Side-chain swaps in an antibody Fv modelled against a bacterial DUF2188 domain-containing protein

Target: MSKKDVHVVPHPEGWVVKREGADRASSVHDRKADALDAGRDLARKDEVELVIHGQDGKIHDSDSYGNDPHPPGDEKH

Starting Fv (H: marks heavy-chain and L: light-chain residues, numbered sequentially along each chain; target residues have no prefix): VH: EVKLEESGGGLVQPGGSMKLSCAASGFDIGNIFIDWVRQSPEKGLEWVAEIWLPASGSAIHYAESVKGRFTVSRDDSKSSVYLQMNSLRAEDTGIYYCSGQLFYYWGQGTLVTVSA VL: QVVLTQSPGIMSASPGEKVTITCSASSSVSNMYWFQQKPGTSPKLWIYSTSKLVSGVPARFRGSGSGTSYSLTISRMEAEDAATYYCQQTDGAEITFGGGTKLEIK

The predicted pose of the binder on its target:
């Protein structure tokens, strides 16, 4: 089973959490915070990147869970 | 106003080829996911293919029934996505829709008839 | 491939009746999506992520379910609700649709 990065993408009803290929799982959330939470859970579970797109369709942020299992911000102050 | 418009359908013989276009207005088609979906009385709605955003490294995925025969491409300068269909079969007959952003946007469809 | 089986295939309802349309998946899926289609028009996304109504969809519609069993409910049928409804899943390698339920007004 191939694991692919998790994408959070704008949608007219809110935000899409989407993964491509054989492990495809898609959800739409009306709040960005909820989409980010769902996306993080998937990315951490499968140890892949969370890729966050802006309203312009460009990647604005990404968080890696594949090379560092620590949650983001654990060691940042 | 966001609109999608399919074109290029018509009558074609089995084994023939046809290229469908999906043109966008009111937004940049390269900024959304695009899926091709077809509809026939016999098989209902069938997903055909998807193309991802260019910024995400673009991936194209096909239904098994069309893999190797159909090719998705796009032209950002024309705000268009294309479906090249080769080796057409009678069972490919149907109305072909382009649909955007997880099936939120739909065009009006273009009819493809594969008949001898 | 996940096969979606809708029930019933065709039904009629009088104005004001409660309508329930079911969608059964051959294996567990994470969400169900619903589309409304009227003759001569394209499908319209109606319910997304199992239970969320698309903006503009009347509040009398409800989506519910989990795992392999999902439903679309209309609390009180109205004439404008006559249409064909399709369920859809987006898990796995292929996106698949149910066979449709044609809902007619009596």
């Amino acid at each position: 089973m191939s694991k692919k990065d998790v994408h959070v993408v704008p949608h007219p009803e809110g935000w899409v959490v989407k993964r491509e290929g054989a492990d495809r799982a898609s959800s739409v959330h009306d709040r960005k915070a909820d989409a980010l939470d769902a996306g993080r859970d998937l990315a951490r579970k499968d140890e892949v990147e969370l890729v966050i797109h802006g309203q312009d369709g460009k990647i604005h942020d990404s968080d890696s869970y594949g090379n560092d299992p620590h949650p983001p911000g654990d060691e940042k102050h | 106003e966001v609109k999608l418009e399919e074109s290029g359908g018509g009558l074609v013989q089995p084994g023939g080829s046809m290229k469908l276009s999906c043109a966008a207005s009111g937004f940049d088609i390269g900024n959304i996911f695009i899926d091709w979906v077809r509809q026939s009385p016999e098989k209902g709605l069938e997903w055909v293919a998807e193309i991802w955003l260019p910024a995400s490294g673009s991936a194209i995925h096909y239904a098994e029934s069309v893999k190797g025969r159909f090719t998705v491409s796009r032209d950002d300068s024309k705000s268009s996505v294309y479906l090249q269909m080769n080796s057409l079969r009678a069972e490919d007959t149907g109305i072909y829709y382009c649909s955007g952003q997880l099936f939120y946007y739909w065009g009006q469809g273009t009819l493809v008839t594969v008949s001898a | 491939q996940v096969v979606l089986t809708q029930s019933p295939g065709i039904m009629s309802a009088s104005p004001g009746e409660k309508v329930t349309i079911t969608c059964s998946a051959s294996s567990s899926v994470s969400n169900m999506y619903w589309f409304q289609q009227k003759p001569g028009t394209s499908p319209k996304l109606w319910i997304y992520s199992t239970s969320k109504l698309v903006s503009g969809v009347p509040a009398r519609f409800r989506g519910s379910g989990s795992g392999t069993s999902y439903s679309l409910t209309i609390s009180r049928m109205e004439a404008e609700d006559a249409a064909t409804y399709y369920c859809q899943q987006t898990d796995g390698a292929e996106i698949t649709f149910g066979g449709g339920t044609k809902l007619e007004i009596k």

All structures and effects described here were computed, not measured, and real binding may differ.

1. With L:Ser55 to Leu in CDR-L2, the binder was predicted to grip the target about as well as before. Serine had hydrogen-bonded to target Glu13 through both backbone and side chain. Leucine, lacking a hydroxyl, kept only the backbone bond, while neighbouring L:Val54 came to rest against Glu13, perhaps offsetting the loss. The starting design remained the reference, the best design so far and the basis for the next step.

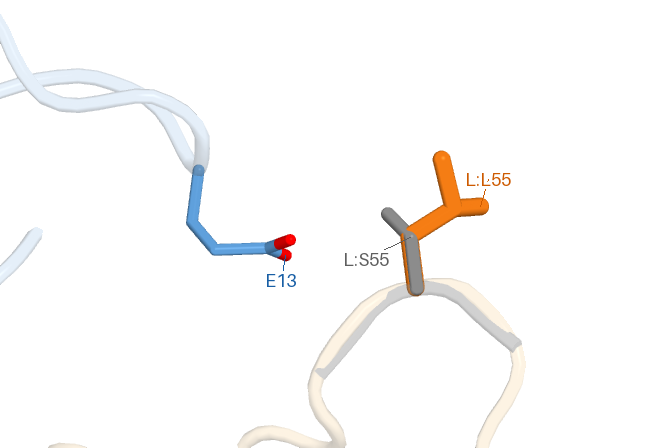
L:Ser55 to Leu beside target Glu13, with the old side chain gray, the new one orange and target residues blue. Throughout, dashed lines are the polar contacts of just the one model drawn; the text goes by what most predictions agree on, which may be fewer bonds.

2. Modelling H:Trp52 to Gln in CDR-H2 suggested essentially unchanged binding. The indole had covered target His7, Lys18, Arg19 and Glu20, whereas glutamine reached only Lys18, and L:Ile95 lost its packing on Arg24. New contacts, H:Ser56 with Glu20 and H:Leu102 with Val16, may have compensated. The swap was not kept.

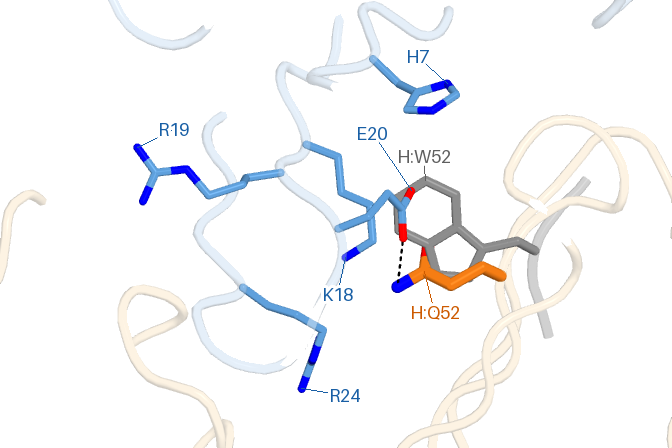
H:Trp52 to Gln with target His7, Lys18, Arg19, Glu20 and Arg24.

3. Predicted binding under L:Ala93 to Met in CDR-L3 was preserved. The backbone hydrogen bond to target Arg24 survived, and methionine added packing and a main-chain hydrogen bond with Ala22. H:Leu102 again met Val16. The loop evidently had room for a longer side chain, but the extra contacts brought no clear benefit, and the reference stood.

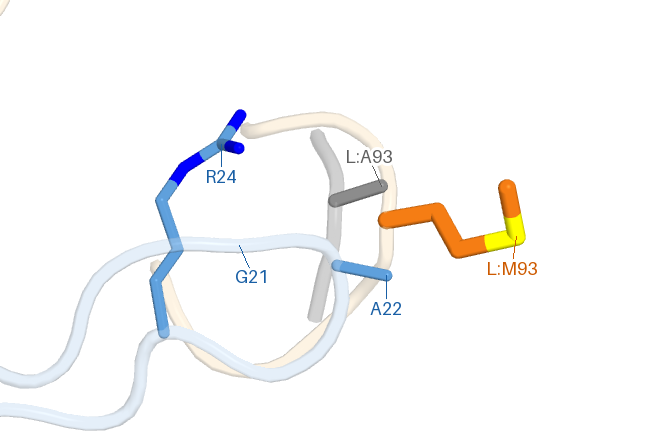
L:Ala93 to Met near target Gly21, Ala22 and Arg24.

4. With H:Glu50 to Gln in CDR-H2, the binder was expected to hold the target less well. Glutamate had formed salt bridges with target Lys18 and Arg24, and the variant could not be placed reliably on the target. Because glutamine is nearly the same shape but neutral, the missing negative charge was the likely cause. Glutamate was retained.

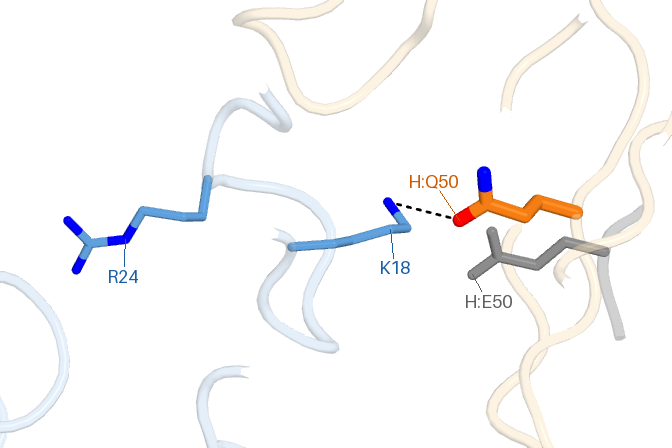
H:Glu50 to Gln facing target Lys18 and Arg24.

5. Evaluating H:Phe33 to Lys in CDR-H1 pointed to poorer binding. The ring had lain against Val9 and Lys18 on the target's strands, and without it the binding arrangement became uncertain. Lysine probably offered less nonpolar surface to the valine while bringing a like charge close to Lys18. The swap was discarded.

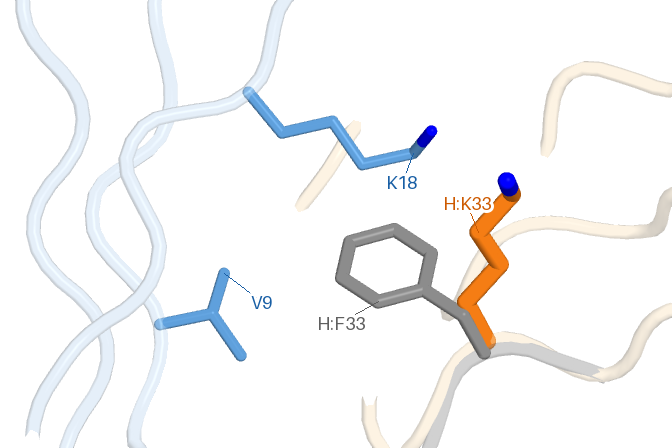
H:Phe33 to Lys, laid onto the earlier design's pose, with target Val9 and Lys18.

6. Computed binding under L:Thr90 to Asp in CDR-L3 was improved. Threonine had only grazed the target loop of Arg24, Ala25 and Ser26. Aspartate packed against Arg24 and Ser26 and hydrogen-bonded to both the backbone and the side chain of Ser26. A carboxylate plausibly suited this spot, with hydrogen-bond donors to engage and a positive residue nearby. This design became the reference.

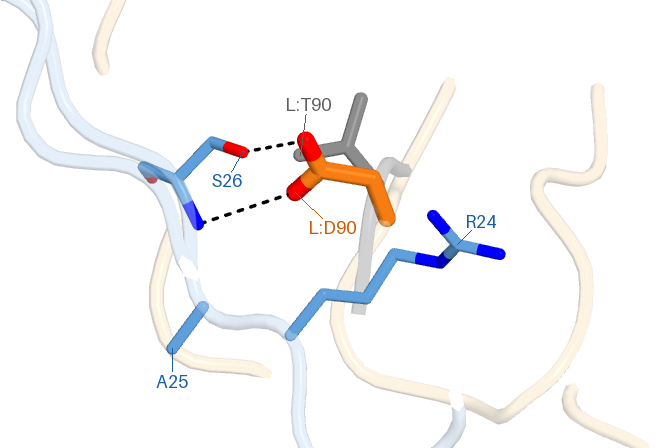
L:Thr90 to Asp against target Arg24, Ala25 and Ser26.

7. With H:Tyr104 to Phe in CDR-H3 and L:Asp90 back to Thr, the predicted grip was far weaker. Tyrosine had packed on target His11, Pro12 and Glu13, and aspartate had secured Ser26, but no dependable complex emerged for the variant. The starting design had docked with threonine at L:90, so the further damage implicated the loss of the tyrosine hydroxyl, although the contacts revealed no specific partner for it. Neither swap was kept.

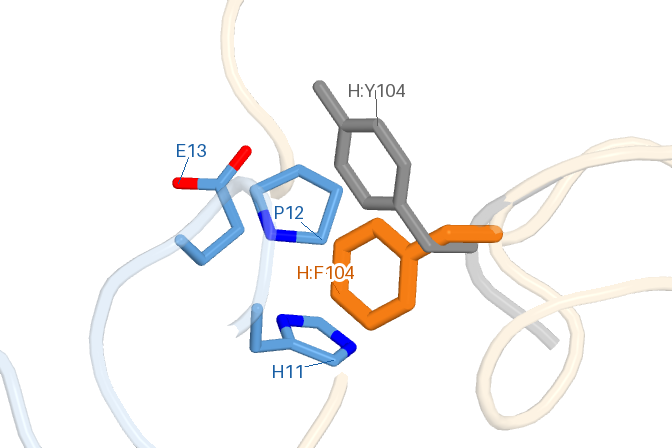
H:Tyr104 to Phe with target His11, Pro12 and Glu13.

8. Modelling H:Trp52 to Phe suggested binding much like that of the reference. The smaller ring still covered target His7, Lys18 and Glu20 but no longer Arg19. H:His61 gained a hydrogen bond to the Gly21 backbone, while H:Asn31 lost its bond to Asp56, and Arg24 lost both its salt bridge with H:Glu50 and its hydrogen bond with L:Ala93. Together with step 2, this indicated a tolerant position. Tryptophan stayed.

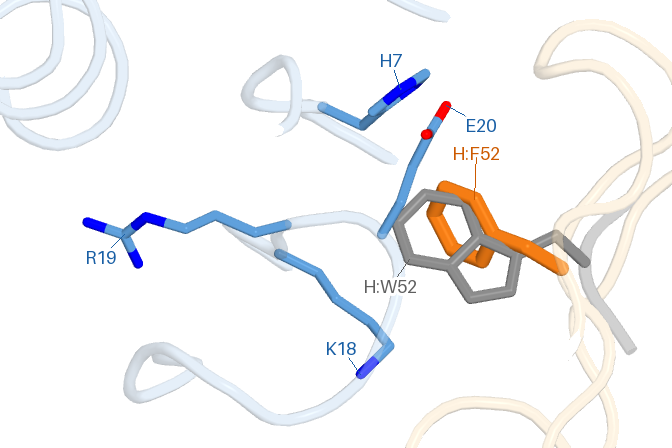
H:Trp52 to Phe over target His7, Lys18, Arg19 and Glu20.

9. Predicted binding under L:Val54 to His in CDR-L2 and L:Gly92 to Arg in CDR-L3 was severely impaired. Valine had only brushed target Glu13, and glycine had lightly touched Gly21, Ala22 and Arg24. The variant found no convincing position. Arginine might have crowded the loop or repelled Arg24, but its effect could not be separated from that of the histidine. Both were dropped.

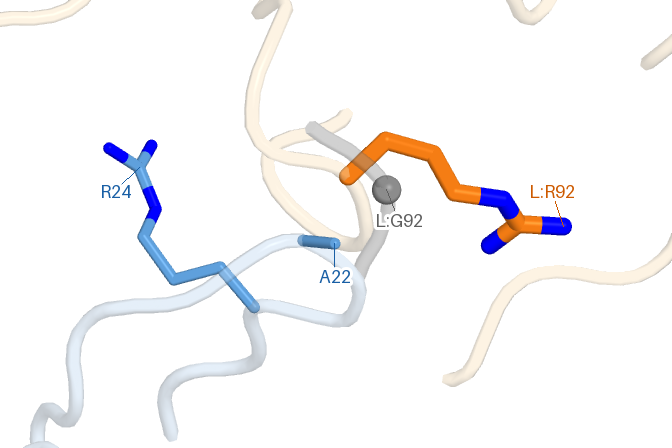
L:Gly92 to Arg beside target Ala22 and Arg24.

10. With H:Tyr104 to Phe and L:Gly92 to Arg together, the binder was expected to grip far less well. The tyrosine's packing on target His11 to Glu13 and the glycine's light contact near Arg24 gave way to an uncertain complex. Each swap had already appeared in a poorly performing pair, and either or both could have been responsible here. The reference was unchanged.

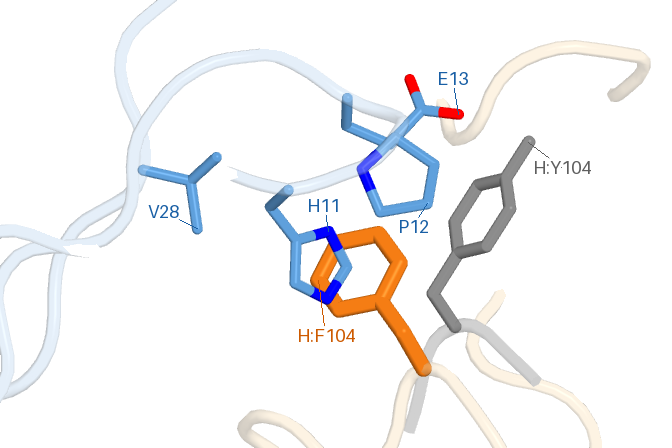
H:Tyr104 to Phe near target His11, Pro12, Glu13 and Val28.

11. Evaluating H:Phe33 to Val with L:Ser55 to Tyr suggested much poorer binding. Phenylalanine had covered target Val9 and Lys18, and serine had bonded to Glu13, but the variant could not be docked with confidence. Steps 1 and 5 made the shortened H:33 side chain the likelier cause, though a bulky tyrosine might not fit where leucine had. Neither was carried forward.

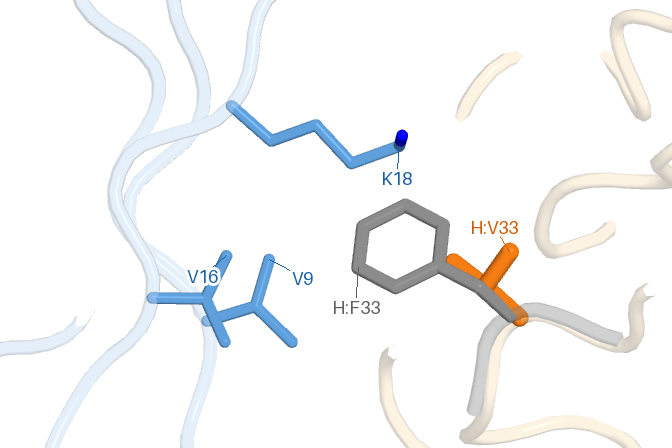
H:Phe33 to Val, laid onto the earlier design's pose, with target Val9, Val16 and Lys18.

12. Computed binding under H:Tyr104 to Arg was badly impaired. With the ring that had rested on target His11, Pro12 and Glu13 gone, no reliable arrangement remained, despite arginine's potential to pair with Glu13. Aromatic rings stack well on proline, yet phenylalanine had also fared poorly in steps 7 and 10, so the site appeared to favor both ring and hydroxyl. Tyrosine was retained.

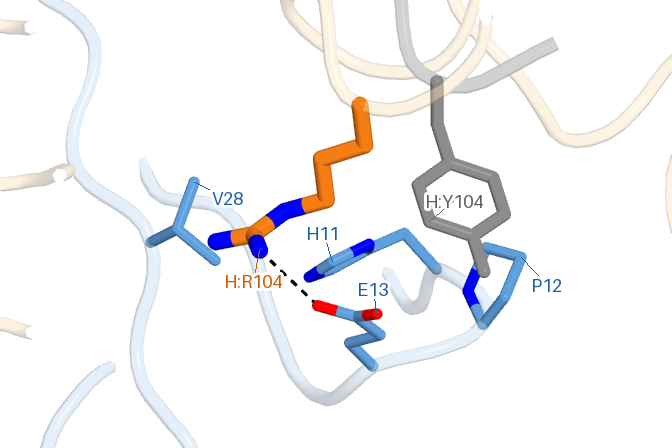
H:Tyr104 to Arg near target His11, Pro12, Glu13 and Val28.

13. With H:Leu102 to Val in CDR-H3, the predicted grip was far stronger. Leucine had pressed against target Val16, Lys18 and Ser26, whereas valine touched these and His11 only lightly. L:Asp90 meanwhile gained packing on Ala25. The contacts alone did not explain so large a gain, but the shorter side chain may have relieved crowding and let the surrounding loops settle. This design became the reference.

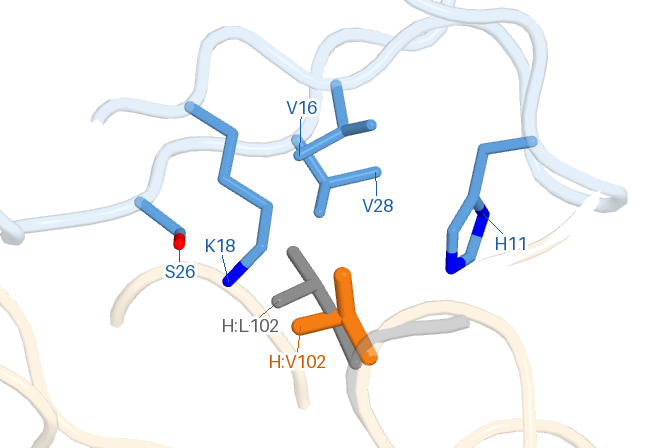
H:Leu102 to Val among target His11, Val16, Lys18, Ser26 and Val28.

14. Modelling L:Asp91 to Glu in CDR-L3 indicated weaker binding. Aspartate had skimmed target Arg24 and Ala25, and glutamate skimmed only Arg24. L:Gly92 gained a main-chain hydrogen bond with Arg24, but L:Asp90 lost its packing on Ala25 and its bonds to the Ala25 and Ser26 backbone. With charge conserved, the extra methylene seemed to have unsettled the neighbouring anchor. The swap was set aside.

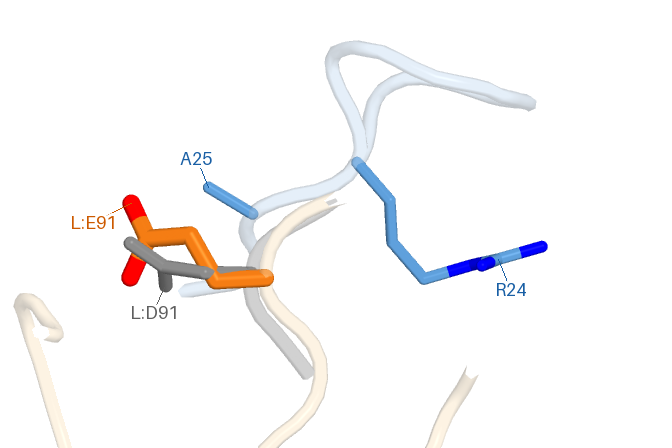
L:Asp91 to Glu beside target Arg24 and Ala25.

15. Predicted binding under H:Ala55 to Ser in CDR-H2 was reduced. Alanine had made glancing contact with target His53, Gly57, Lys58 and Ile59. Serine retained this only with His53 and Ile59, and H:Leu53 stopped packing on His53. A hydroxyl that found no hydrogen-bond partner on the target may have been unwelcome beside the isoleucine. Alanine stayed.

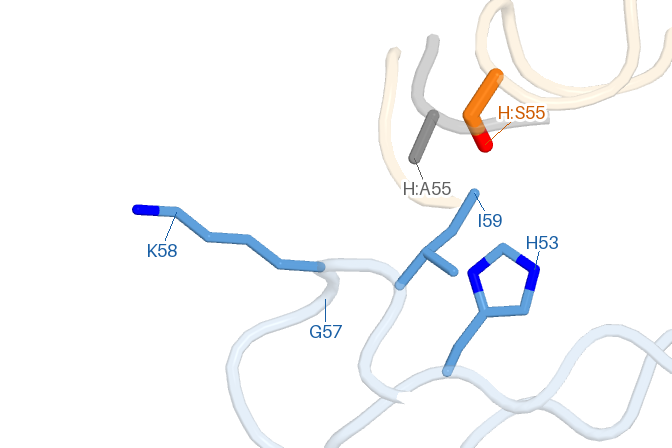
H:Ala55 to Ser near target His53, Gly57, Lys58 and Ile59.

16. With H:Ser56 to Ala and H:Ala59 to Gly, both in CDR-H2, the binder was expected to grip the target better. Position 56 kept its faint contacts with target His7 and His53 and added one with Glu20, while position 59 still just reached Glu20. Framework residue H:His61 gained a hydrogen bond to Glu20. Trimming the loop may have permitted that approach, though neither swap could be credited alone. Both were kept.

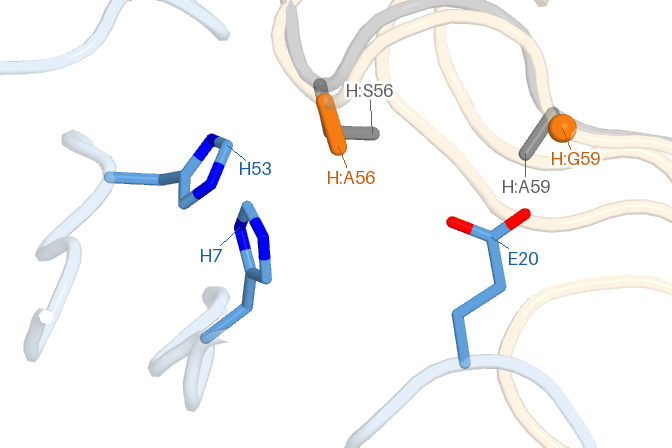
H:Ser56 to Ala and H:Ala59 to Gly with target His7, Glu20 and His53.

The design from step 16 was the best overall, with a confidently modelled interface and far better predicted binding than the start. It carried L:Thr90 to Asp, H:Leu102 to Val, H:Ser56 to Ala and H:Ala59 to Gly.

Final Fv: VH: EVKLEESGGGLVQPGGSMKLSCAASGFDIGNIFIDWVRQSPEKGLEWVAEIWLPAAGSGIHYAESVKGRFTVSRDDSKSSVYLQMNSLRAEDTGIYYCSGQVFYYWGQGTLVTVSA VL: QVVLTQSPGIMSASPGEKVTITCSASSSVSNMYWFQQKPGTSPKLWIYSTSKLVSGVPARFRGSGSGTSYSLTISRMEAEDAATYYCQQDDGAEITFGGGTKLEIK

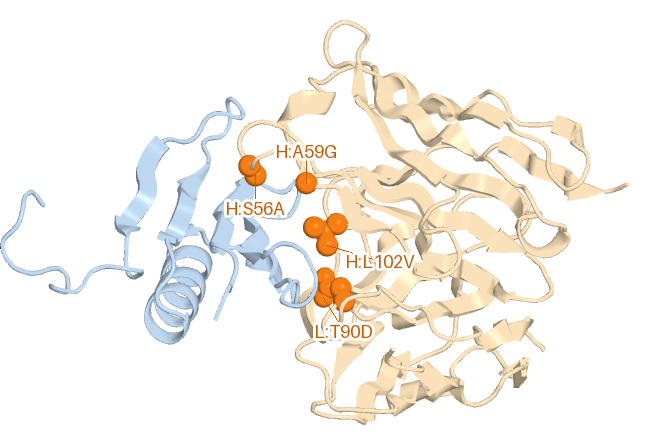
The final complex, with the target pale blue, the binder pale orange and side chains that differ from the start as orange spheres.

Against this target, the predictions favored two acidic anchors: H:Glu50 paired with Lys18 and Arg24, and L:Asp90 bonded to the Ala25 and Ser26 stretch. They also favored two aromatic contacts, H:Phe33 on Val9 and Lys18, and tyrosine specifically at H:104 on His11, Pro12 and Glu13. Around these, compact side chains did best: valine at H:102 near Val16, alanine at H:55, aspartate at L:91, and the pairing of H:Ala56 with H:Gly59 near Glu20. H:52, L:55 and L:93 accepted the single swaps tried without gain.

The predictions argued against neutralizing H:Glu50, replacing either aromatic anchor, lengthening L:Asp91 or adding a hydroxyl at H:55. Arginine in place of L:Gly92, close to target Arg24, was also suspect, although it was tested only alongside other swaps.